# Reading a nanobody interface with a YbjN domain protein

The target is a YbjN domain-containing protein from Avibacterium: MSNQYTAIELKETLLDQGYREVYIFNEDLVVVKAYGRTYLLGLYPDGDIQILYMLKENSPFSLSKINELNSDYRNASFFTGKDDENTLIVQFTITGLGEKLTPRKVVEGLERADAILRSVDFDDLLD

The starting nanobody, numbered sequentially like the target: QVQLQESGGGLVQAGGSLRLSCAASGNINIGIYAGWYRQAPGKEREFVAAILWDGKTYYADSVKGRFTISRDNAKNTVYLQMNSLKPEDTAVYYCASDFYDYWGQGTQVTVSS

Here is the predicted structure of the unmutated complex.
């Protein structure tokens, strides 16, 4: 038995939990539209689920302000795109620590991601 | 008004080439996700190609090796280079952004035998 969700299983789990827009991009990537945002959920062999959110602006993000922001959160990483300082990437990882993630833990991971993103002033992060 | 606008469609003989463009305006961000889909008469819309934020590209098996998706972030424009066209490629081609939140109106591609 594997700790990894399949993309189909994850979609079914999220629909059962009340999410309305869940799309399978491929076997390793599920797209969830919720809370006014598009989240990308990456599936890993160890059962972890990575949540990605990306925001593109017309001006570069400040690396020093991003570095300071990173010190404020235990479960999120903020960084710019490789060779694209106009794109902010926010990464959250839900880990089961050797156990399969329950549907409740998947939902709580998404809710926590939403709460963190609502607390960030993205305009303040621009140069 | 936010919109995606396709261009470059037309009539071409089998074996020919066309290049489609999709220009995004407003707050549409093609740098995260952009895709091409097509719909032939009497058929369901089908996936053609996509390009993701990390530059990875994906193609339907029916077009792999013949079509190339690319993106110009400075122009907020995505392209589909279509080579070795077949009559089976005849369809209305649509671009999509923001993982399907925005769709263009479509451009007709007709490949004559």
């Amino acid at each position: 038995m594997s700790n990894q969700y399949t993309a189909i299983e994850l979609k079914e789990t999220l629909l059962d939990q009340g999410y309305r827009e869940v799309y399978i991009f491929n076997e390793d990537l599920v797209v969830v539209k919720a809370y006014g945002r598009t989240y990308l959920l990456g599936l890993y062999p160890d059962g972890d689920i990575q949540i990605l959110y990306m925001l593109k602006e017309n001006s570069p993000f400040s690396l020093s302000k991003i570095n300071e922001l990173n010190s404020d959160y235990r479960n999120a990483s903020f960084f710019t795109g490789k060779d694209d300082e106009n794109t902010l990437i926010v990464q959250f990882t839900i880990t089961g620590l050797g156990e399969k993630l329950t549907p409740r833990k998947v939902v709580e991971g998404l809710e926590r991601a939403d709460a963190i993103l609502r607390s960030v002033d993205f305009d303040d992060l621009l140069d | 008004q936010v919109q995606l606008q396709e261009s470059g469609g037309g009539l071409v003989q089998a074996g020919g080439s066309l290049r489609l463009s999709c220009a995004a305006s407003g707050n549409i961000n093609i740098g995260i996700y952009a895709g091409w889909y097509r719909q032939a008469p009497g058929k369901e819309r089908e996936f053609v190609a996509a390009i993701l934020w990390d530059g990875k590209t994906y193609y339907a098996d029916s077009v792999k090796g013949r079509f190339t998706i690319s993106r110009d972030n400075a122009k907020n424009t995505v392209y589909l280079q279509m080579n070795s066209l077949k009559p089976e490629d005849t369809a209305v081609y649509y671009c999509a952004s923001d993982f399907y939140d925005y769709w263009g109106q479509g451009t007709q591609v007709t490949v004559s035998s």

All structures and binding changes here are computed predictions, not measurements.

## The aromatic contacts of the three loops

The binder's Trp53, in CDR2, rests against the target's Leu40, Leu52 and Met54. If the starting design acquires W53Y, which way does predicted binding move?

Probably nowhere. Tyrosine reaches the same residues, although the binder's Phe99 slips off the target's Thr38. A smaller aromatic ring seems sufficient here, and the starting design remains the incumbent, the best so far.

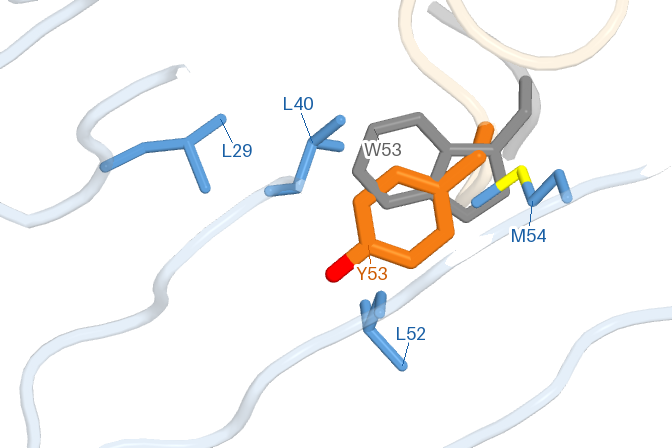
W53Y beside the target's Leu40, Leu52 and Met54, with the old side chain gray, the new one orange and target residues blue. Here and below, any dashes link polar atoms that lie close in one sampled model; a bond that most other predictions lack is treated as absent in the text.

The binder's Tyr33 in CDR1 lies against the target's Phe25, and Asp98 in CDR3 has a backbone hydrogen bond with the target's Lys33. How do Y33P and D98N rate together?

Harmful to predicted binding, and no reliable bound structure emerges. Proline removes a ring and constrains the backbone, while asparagine removes a charge. Either could be responsible.

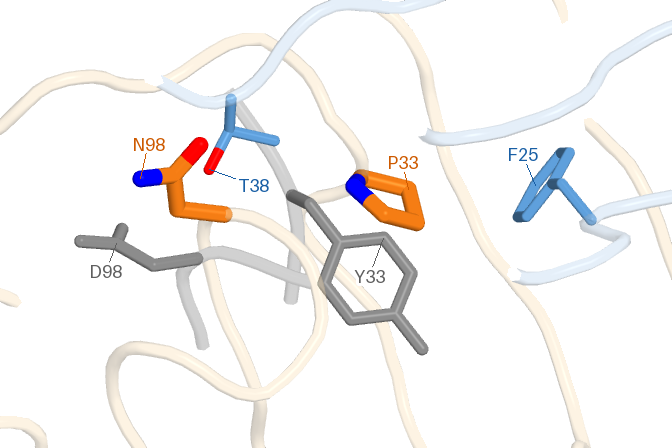
D98N and Y33P with the target's Phe25 and Thr38.

The binder's Ile32 in CDR1 touches the target's Met54. Phe99 in CDR3 covers the target's Val31, Thr38 and Leu40, with a backbone hydrogen bond to Lys33. Does a design with I32F and F99W retain less predicted affinity than the incumbent?

No, it holds more and becomes the incumbent. Phe32 extends to the target's Leu55 and Lys56, and Trp99 adds Phe25, though the binder's Asp98 loses its hydrogen bond. Larger rings plausibly bury more nonpolar surface, but this design cannot separate their contributions.

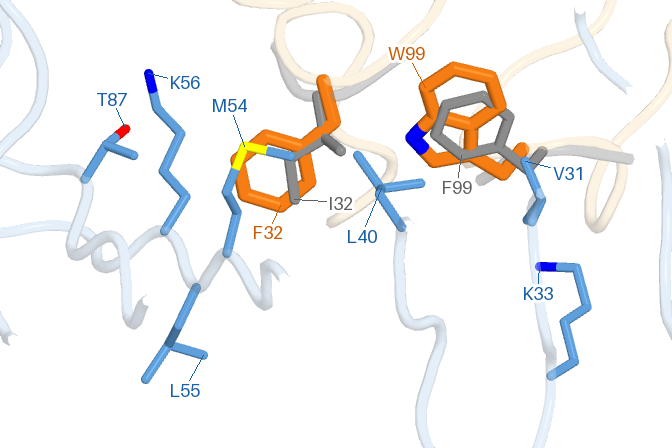
F99W and I32F among the target's Val31, Lys33, Leu40, Met54, Leu55 and Lys56.

Were the binder to trade those rings, with their newly extended contacts, for F32M and W99T, how would it fare?

Likely far worse than the incumbent. The complex can no longer be modelled with confidence. Flexible methionine and short, polar threonine may be poor replacements for broad flat surfaces, though the blame cannot be divided.

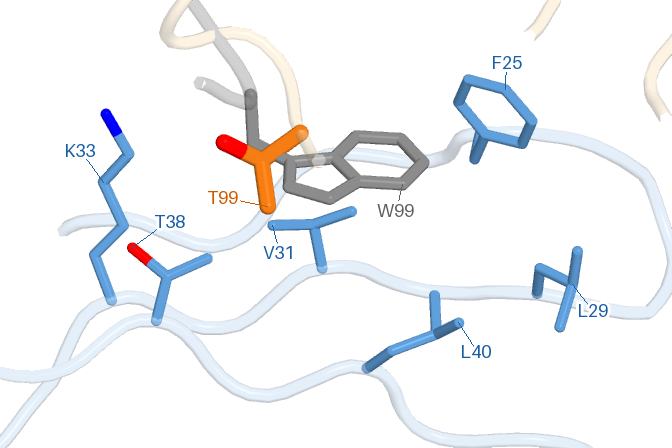
W99T with the target's Phe25, Leu29, Val31, Lys33, Thr38 and Leu40.

The binder's Tyr100 in CDR3 leans on the target's Tyr23. Does Y100W tighten or loosen the modelled complex?

It tightens it, and the substitution is carried forward. Trp100 keeps Tyr23 and also reaches the target's Val31. Meanwhile the binder's Phe32 shifts from the target's Leu55 and Lys56 toward Thr38, Leu40 and Leu52. The wider ring probably covers more of the hydrophobic strand surface, and the resettling of Phe32 may help too.

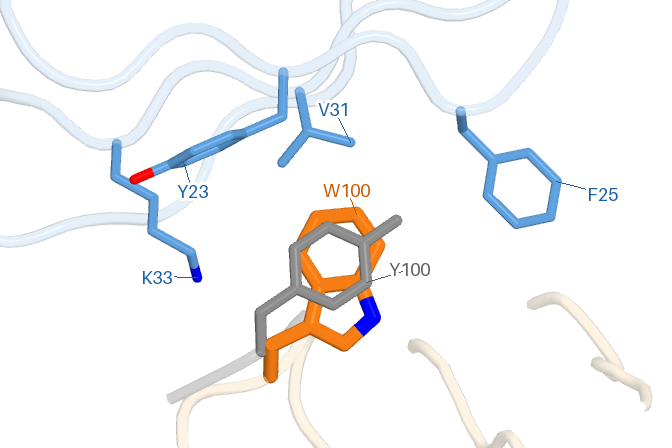
Y100W near the target's Tyr23, Phe25, Val31 and Lys33.

## Around the target's Phe25 and Lys33

The binder's Tyr58 in CDR2 sits against the target's Phe25, and Asp101 in CDR3 forms a salt bridge with the target's Lys33. If the incumbent acquires Y58F and D101R, where does predicted binding go?

Sharply downward. Phe58 still meets Phe25, and the binder's Phe32 picks up the target's Tyr53, but Arg101 only grazes Lys33. Replacing an attractive charge pair with like charges is the probable cause, although the lost hydroxyl at position 58 is not tested alone.

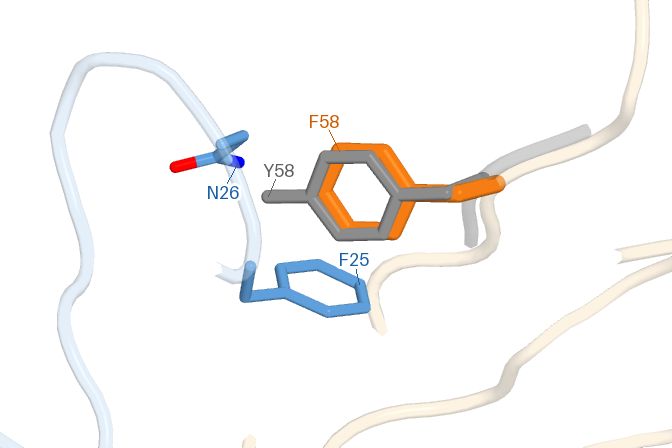
Y58F beside the target's Phe25 and Asn26.

In the incumbent, Trp99 spans the target's Phe25, Leu29, Val31, Thr38 and Leu40 and keeps its backbone hydrogen bond to Lys33. How does the reversion W99F rate?

Neutral, most likely, so tryptophan stays. Phenylalanine gives up Phe25 and Leu29 but preserves the rest, which appears to be what matters. This hints that I32F supplied much of the earlier gain, though Trp100 has since changed the setting.

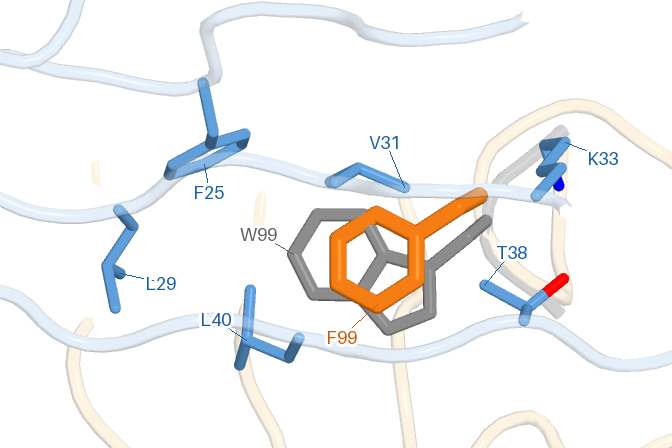
W99F with the target's Phe25, Leu29, Val31, Lys33, Thr38 and Leu40.

The binder's Trp53 now contacts the target's Leu52, Met54 and Ile89, while Asp101 pairs with the target's Lys33. Does a design with W53M and D101E retain less predicted affinity?

Yes, far less. Met53 keeps Met54 and Ile89 but loses the target's Leu52, and Glu101 still makes the salt bridge. The missing ring is a reasonable suspect, yet a longer acid could also alter the geometry. Keeping the charge pair does not by itself preserve predicted binding.

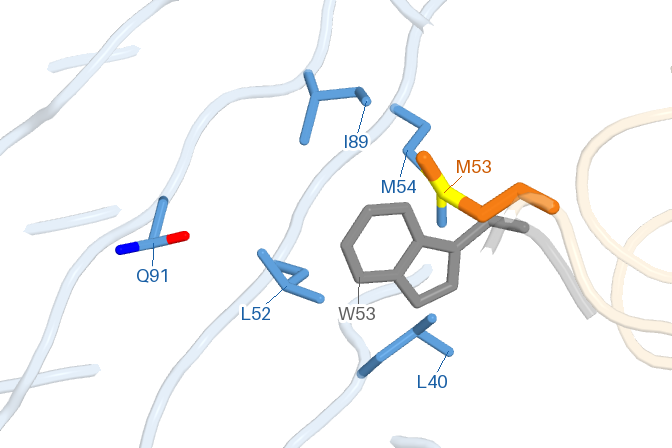
W53M near the target's Leu40, Leu52, Met54 and Ile89.

## CDR1 and CDR2 along the target's strands

The binder's Asn29 in CDR1 lies against the target's Lys56. Were it to become threonine, as N29T, how would the design fare?

Likely on par with the incumbent, which stays. Thr29 keeps the contact. Elsewhere, the binder's Phe32 exchanges the target's Thr38 for Tyr53, and the binder's Trp53 regains the target's Leu40. Either small polar residue seems adequate beside this lysine.

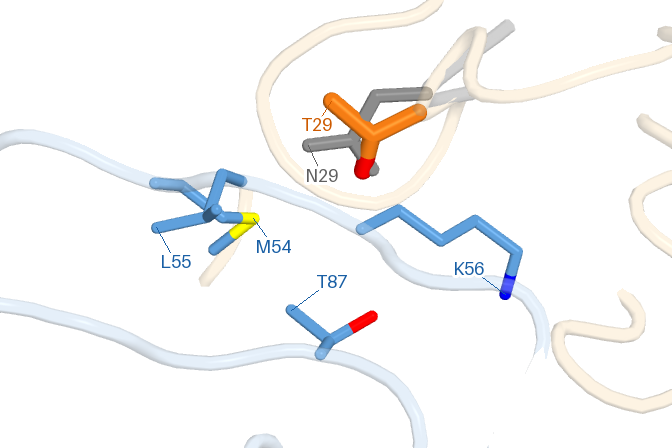
N29T with the target's Met54, Leu55 and Lys56.

The binder's Leu52 in CDR2 presses on the target's Phe25. Does L52G tighten or loosen the modelled complex?

It loosens it greatly, leaving no trustworthy binding arrangement. Glycine removes the whole side chain and makes the backbone more flexible. Leucine probably helps enclose the target's exposed ring and may also steady its own loop.

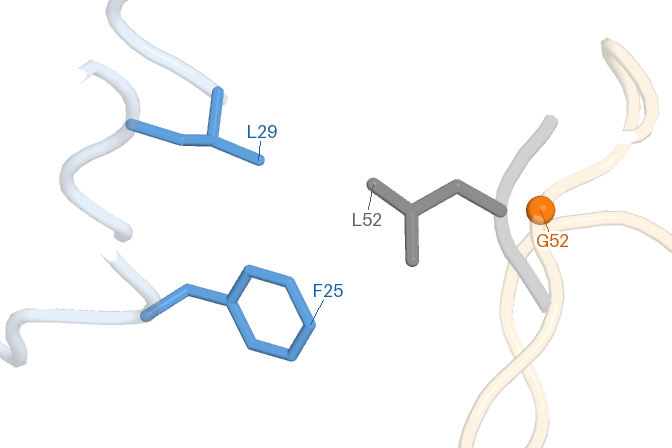
L52G laid onto the incumbent's pose, with the target's Phe25 and Leu29.

The binder's Tyr58 borders that same Phe25. If the incumbent acquires Y58L, which direction does predicted binding take?

Downward. Leu58 still touches Phe25, but the binder's Ala50 in CDR2 no longer does. Tyrosine may hold the surrounding cluster in a shape that leucine cannot, so hydrophobicity alone appears insufficient.

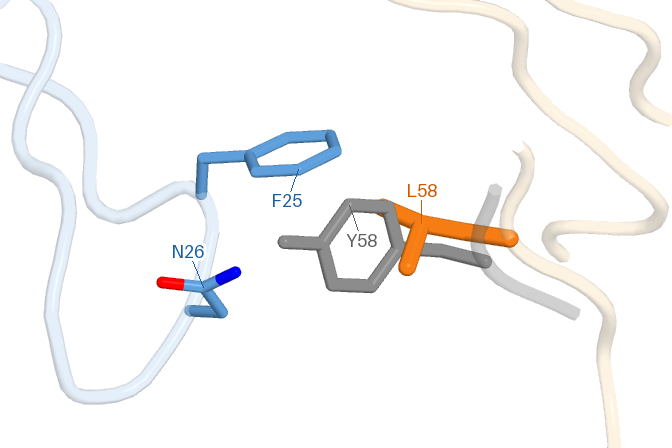
Y58L beside the target's Phe25 and Asn26.

The binder's Gly31 in CDR1 just brushes the target's Met54, while Trp99 covers the patch around the target's Val31 and Leu40. How do G31F and W99T rate as a pair?

Very harmful in the prediction, with no dependable bound structure. Both designs containing Thr99 fall steeply, consistent with a need for a ring there. Each has another substitution, however, and phenylalanine in place of glycine could crowd or distort CDR1.

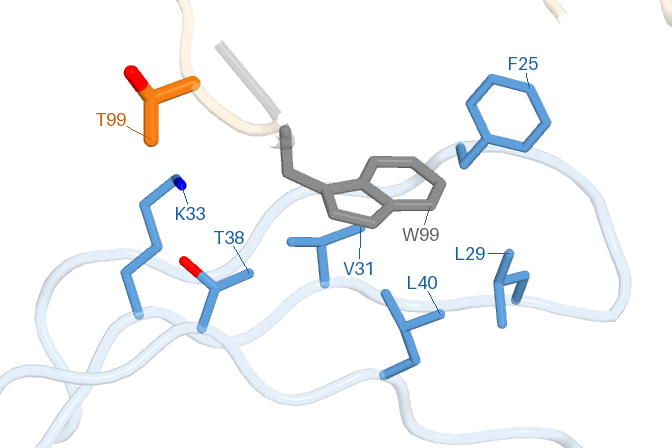
W99T laid onto the incumbent's pose, with the target's Phe25, Leu29, Val31, Thr38 and Leu40.

The binder's Ile28 in CDR1 makes only glancing contact with the target's Lys56. Does the I28T design retain less predicted affinity than the incumbent?

No, it holds more and takes over as incumbent. Thr28 is just as marginal a neighbor of Lys56, so the contacts do not explain the gain. A polar side chain might suit this edge of the loop better, but that is conjecture.

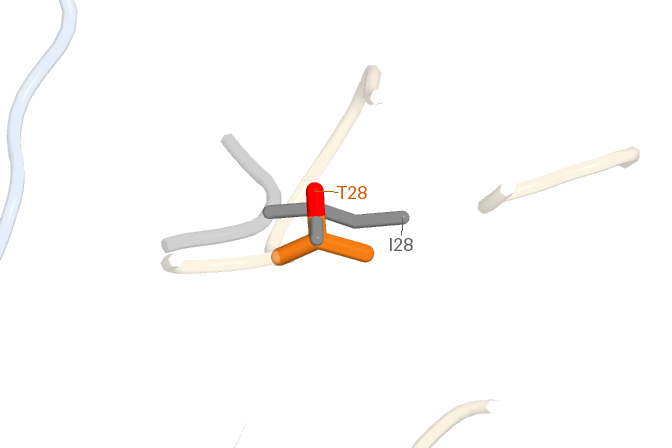
I28T, with no target residue close enough to be drawn.

The binder's Phe32 lies on the target's Thr38, Leu40, Leu52 and Met54, and the binder's Leu52 meets the target's Phe25. Were it to carry F32Y and L52A, how would it fare?

Likely far worse, and its placement on the target becomes uncertain. Alanine, like glycine before it, strips most of the bulk from position 52. That makes L52A the likelier cause and leaves the effect of Tyr32 open.

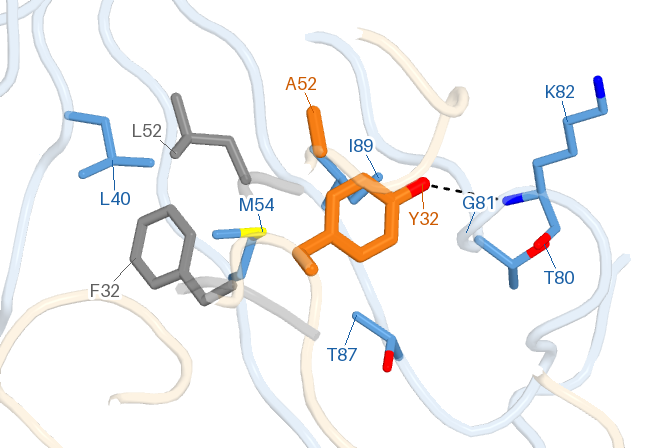
F32Y and L52A with target residues including Leu40, Met54, Thr87 and Ile89.

## Over the target's Leu40, Leu52 and Met54

The binder's Phe32 shares the target's Leu52 and Met54 with Trp53, which also touches the target's Ile89. Do F32Y and W53Y together tighten or loosen the modelled complex?

They tighten it, and both are carried forward. Tyr32 keeps the old contacts, adds the target's Tyr53, and hydrogen bonds to the backbone of the target's Thr38 and Leu52. The binder's Tyr53 settles on the target's Leu40 and Leu52, and Trp99 picks up the target's Leu29.

A hydroxyl that finds backbone partners could anchor the ring in this otherwise oily patch. Since W53Y alone was neutral earlier, Tyr32 is the more plausible contributor, but the smaller ring at 53 may be making room for it.

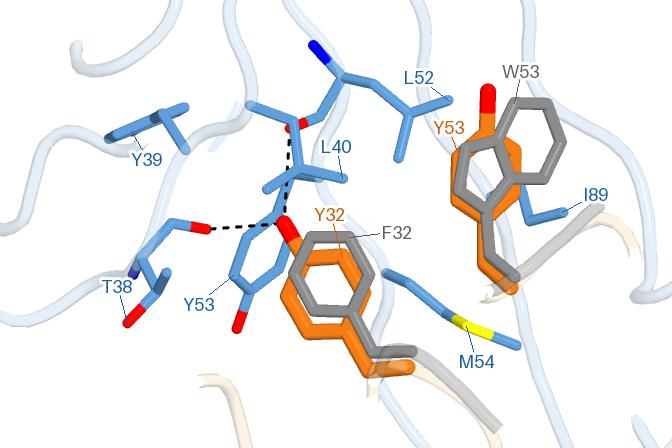
F32Y and W53Y among the target's Thr38, Leu40, Leu52, Tyr53 and Met54.

The binder's Tyr53 now rests on the target's Leu40 and Leu52, and Trp100 on the target's Tyr23 and Val31. If the incumbent acquires Y53M and W100S, which way does predicted binding move?

Steeply downward, with no convincing complex. Serine is probably too small to replace the tryptophan, and methionine at 53 has already appeared in another large decline. The design removes rings from separate patches, so neither loss is isolated.

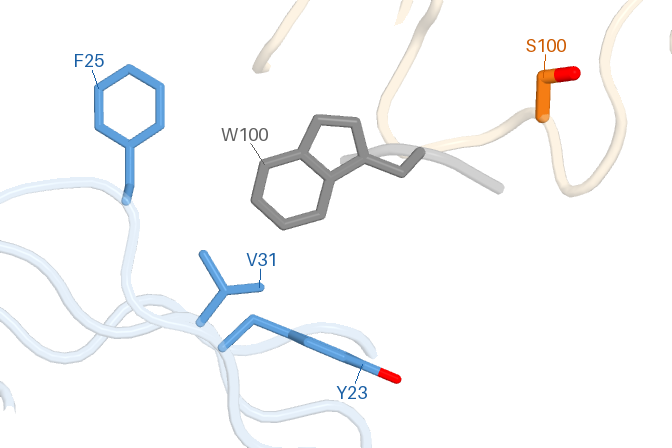
W100S laid onto the incumbent's pose, with the target's Tyr23, Phe25 and Val31.

The binder's Tyr32 combines backbone hydrogen bonds with packing against the target's Thr38, Leu40, Leu52, Tyr53 and Met54. How does Y32K rate?

Very harmful to predicted binding. Lys32 merely skims the target's Met54, Leu55 and Lys56. The binder's Tyr53 gains Met54, but its framework residue Asn76 loses a hydrogen bond to Lys56. Burying a charge among nonpolar residues is costly, which probably explains why lysine leaves the site.

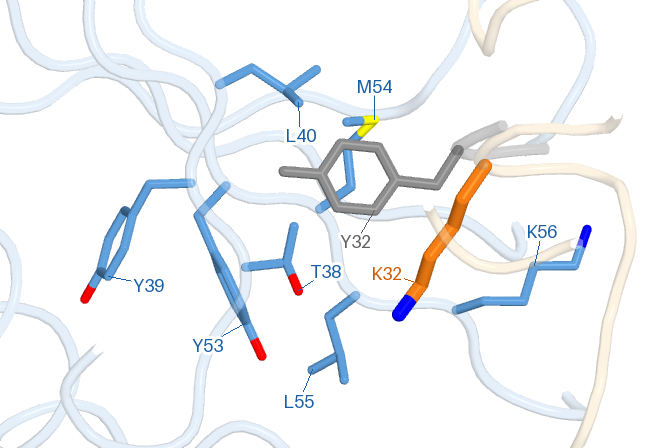
Y32K with the target's Thr38, Leu40, Tyr53, Met54, Leu55 and Lys56.

The binder's Tyr53 covers the target's Leu40 and Leu52. Does a design with Y53R retain less predicted affinity than the incumbent?

Yes, far less, and no credible bound arrangement is found. Arginine is large, but its charged tip is presumably a poor partner for leucines. Among the residues tried here, only the aromatic ones accompany strong predictions.

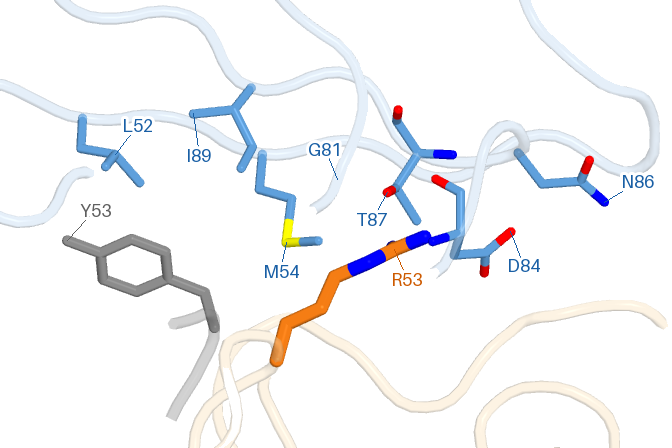
Y53R laid onto the incumbent's pose, near the target's Leu52, Met54 and Ile89.

## What this target wants from a binder

The best design carries I28T, I32Y, W53Y, F99W and Y100W. Its interface is confidently modelled, and its predicted binding is far better than that of the start.

Its sequence is: QVQLQESGGGLVQAGGSLRLSCAASGNTNIGYYAGWYRQAPGKEREFVAAILYDGKTYYADSVKGRFTISRDNAKNTVYLQMNSLKPEDTAVYYCASDWWDYWGQGTQVTVSS

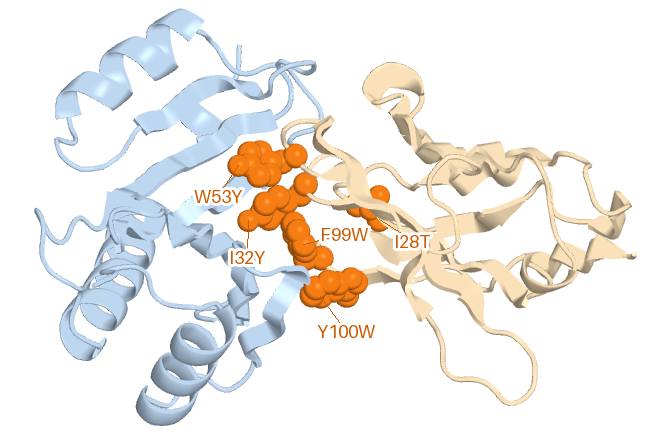
The whole final complex, with the target pale blue, the binder pale orange and side chains that differ from the start as orange spheres.

The predictions favor aromatic cover across the target's exposed strands. Over the target's Leu40, Leu52 and Met54, they favor tyrosine at binder position 32, where its hydroxyl can reach the backbone, paired with tyrosine at 53. In CDR3, either tryptophan or phenylalanine serves at 99, over the target's Val31, Thr38 and Leu40, while tryptophan is preferred at 100, against Tyr23 and Val31.

Around the target's Phe25, they favor keeping the binder's Leu52 and Tyr58, along with Tyr33 and Ala50, whose separate contributions remain untested. Asp101 opposite the target's Lys33 also appears worth preserving, though it is only ever changed alongside another residue. At the edge near the target's Lys56, threonine is preferred to isoleucine at binder position 28, and either asparagine or threonine suits 29.

The predictions argue against positive charges at binder positions 32 and 53, against shrinking Leu52, and against replacing Tyr58 with leucine. With less certainty, they also disfavor a positive charge at 101 and small polar residues in place of the CDR3 rings.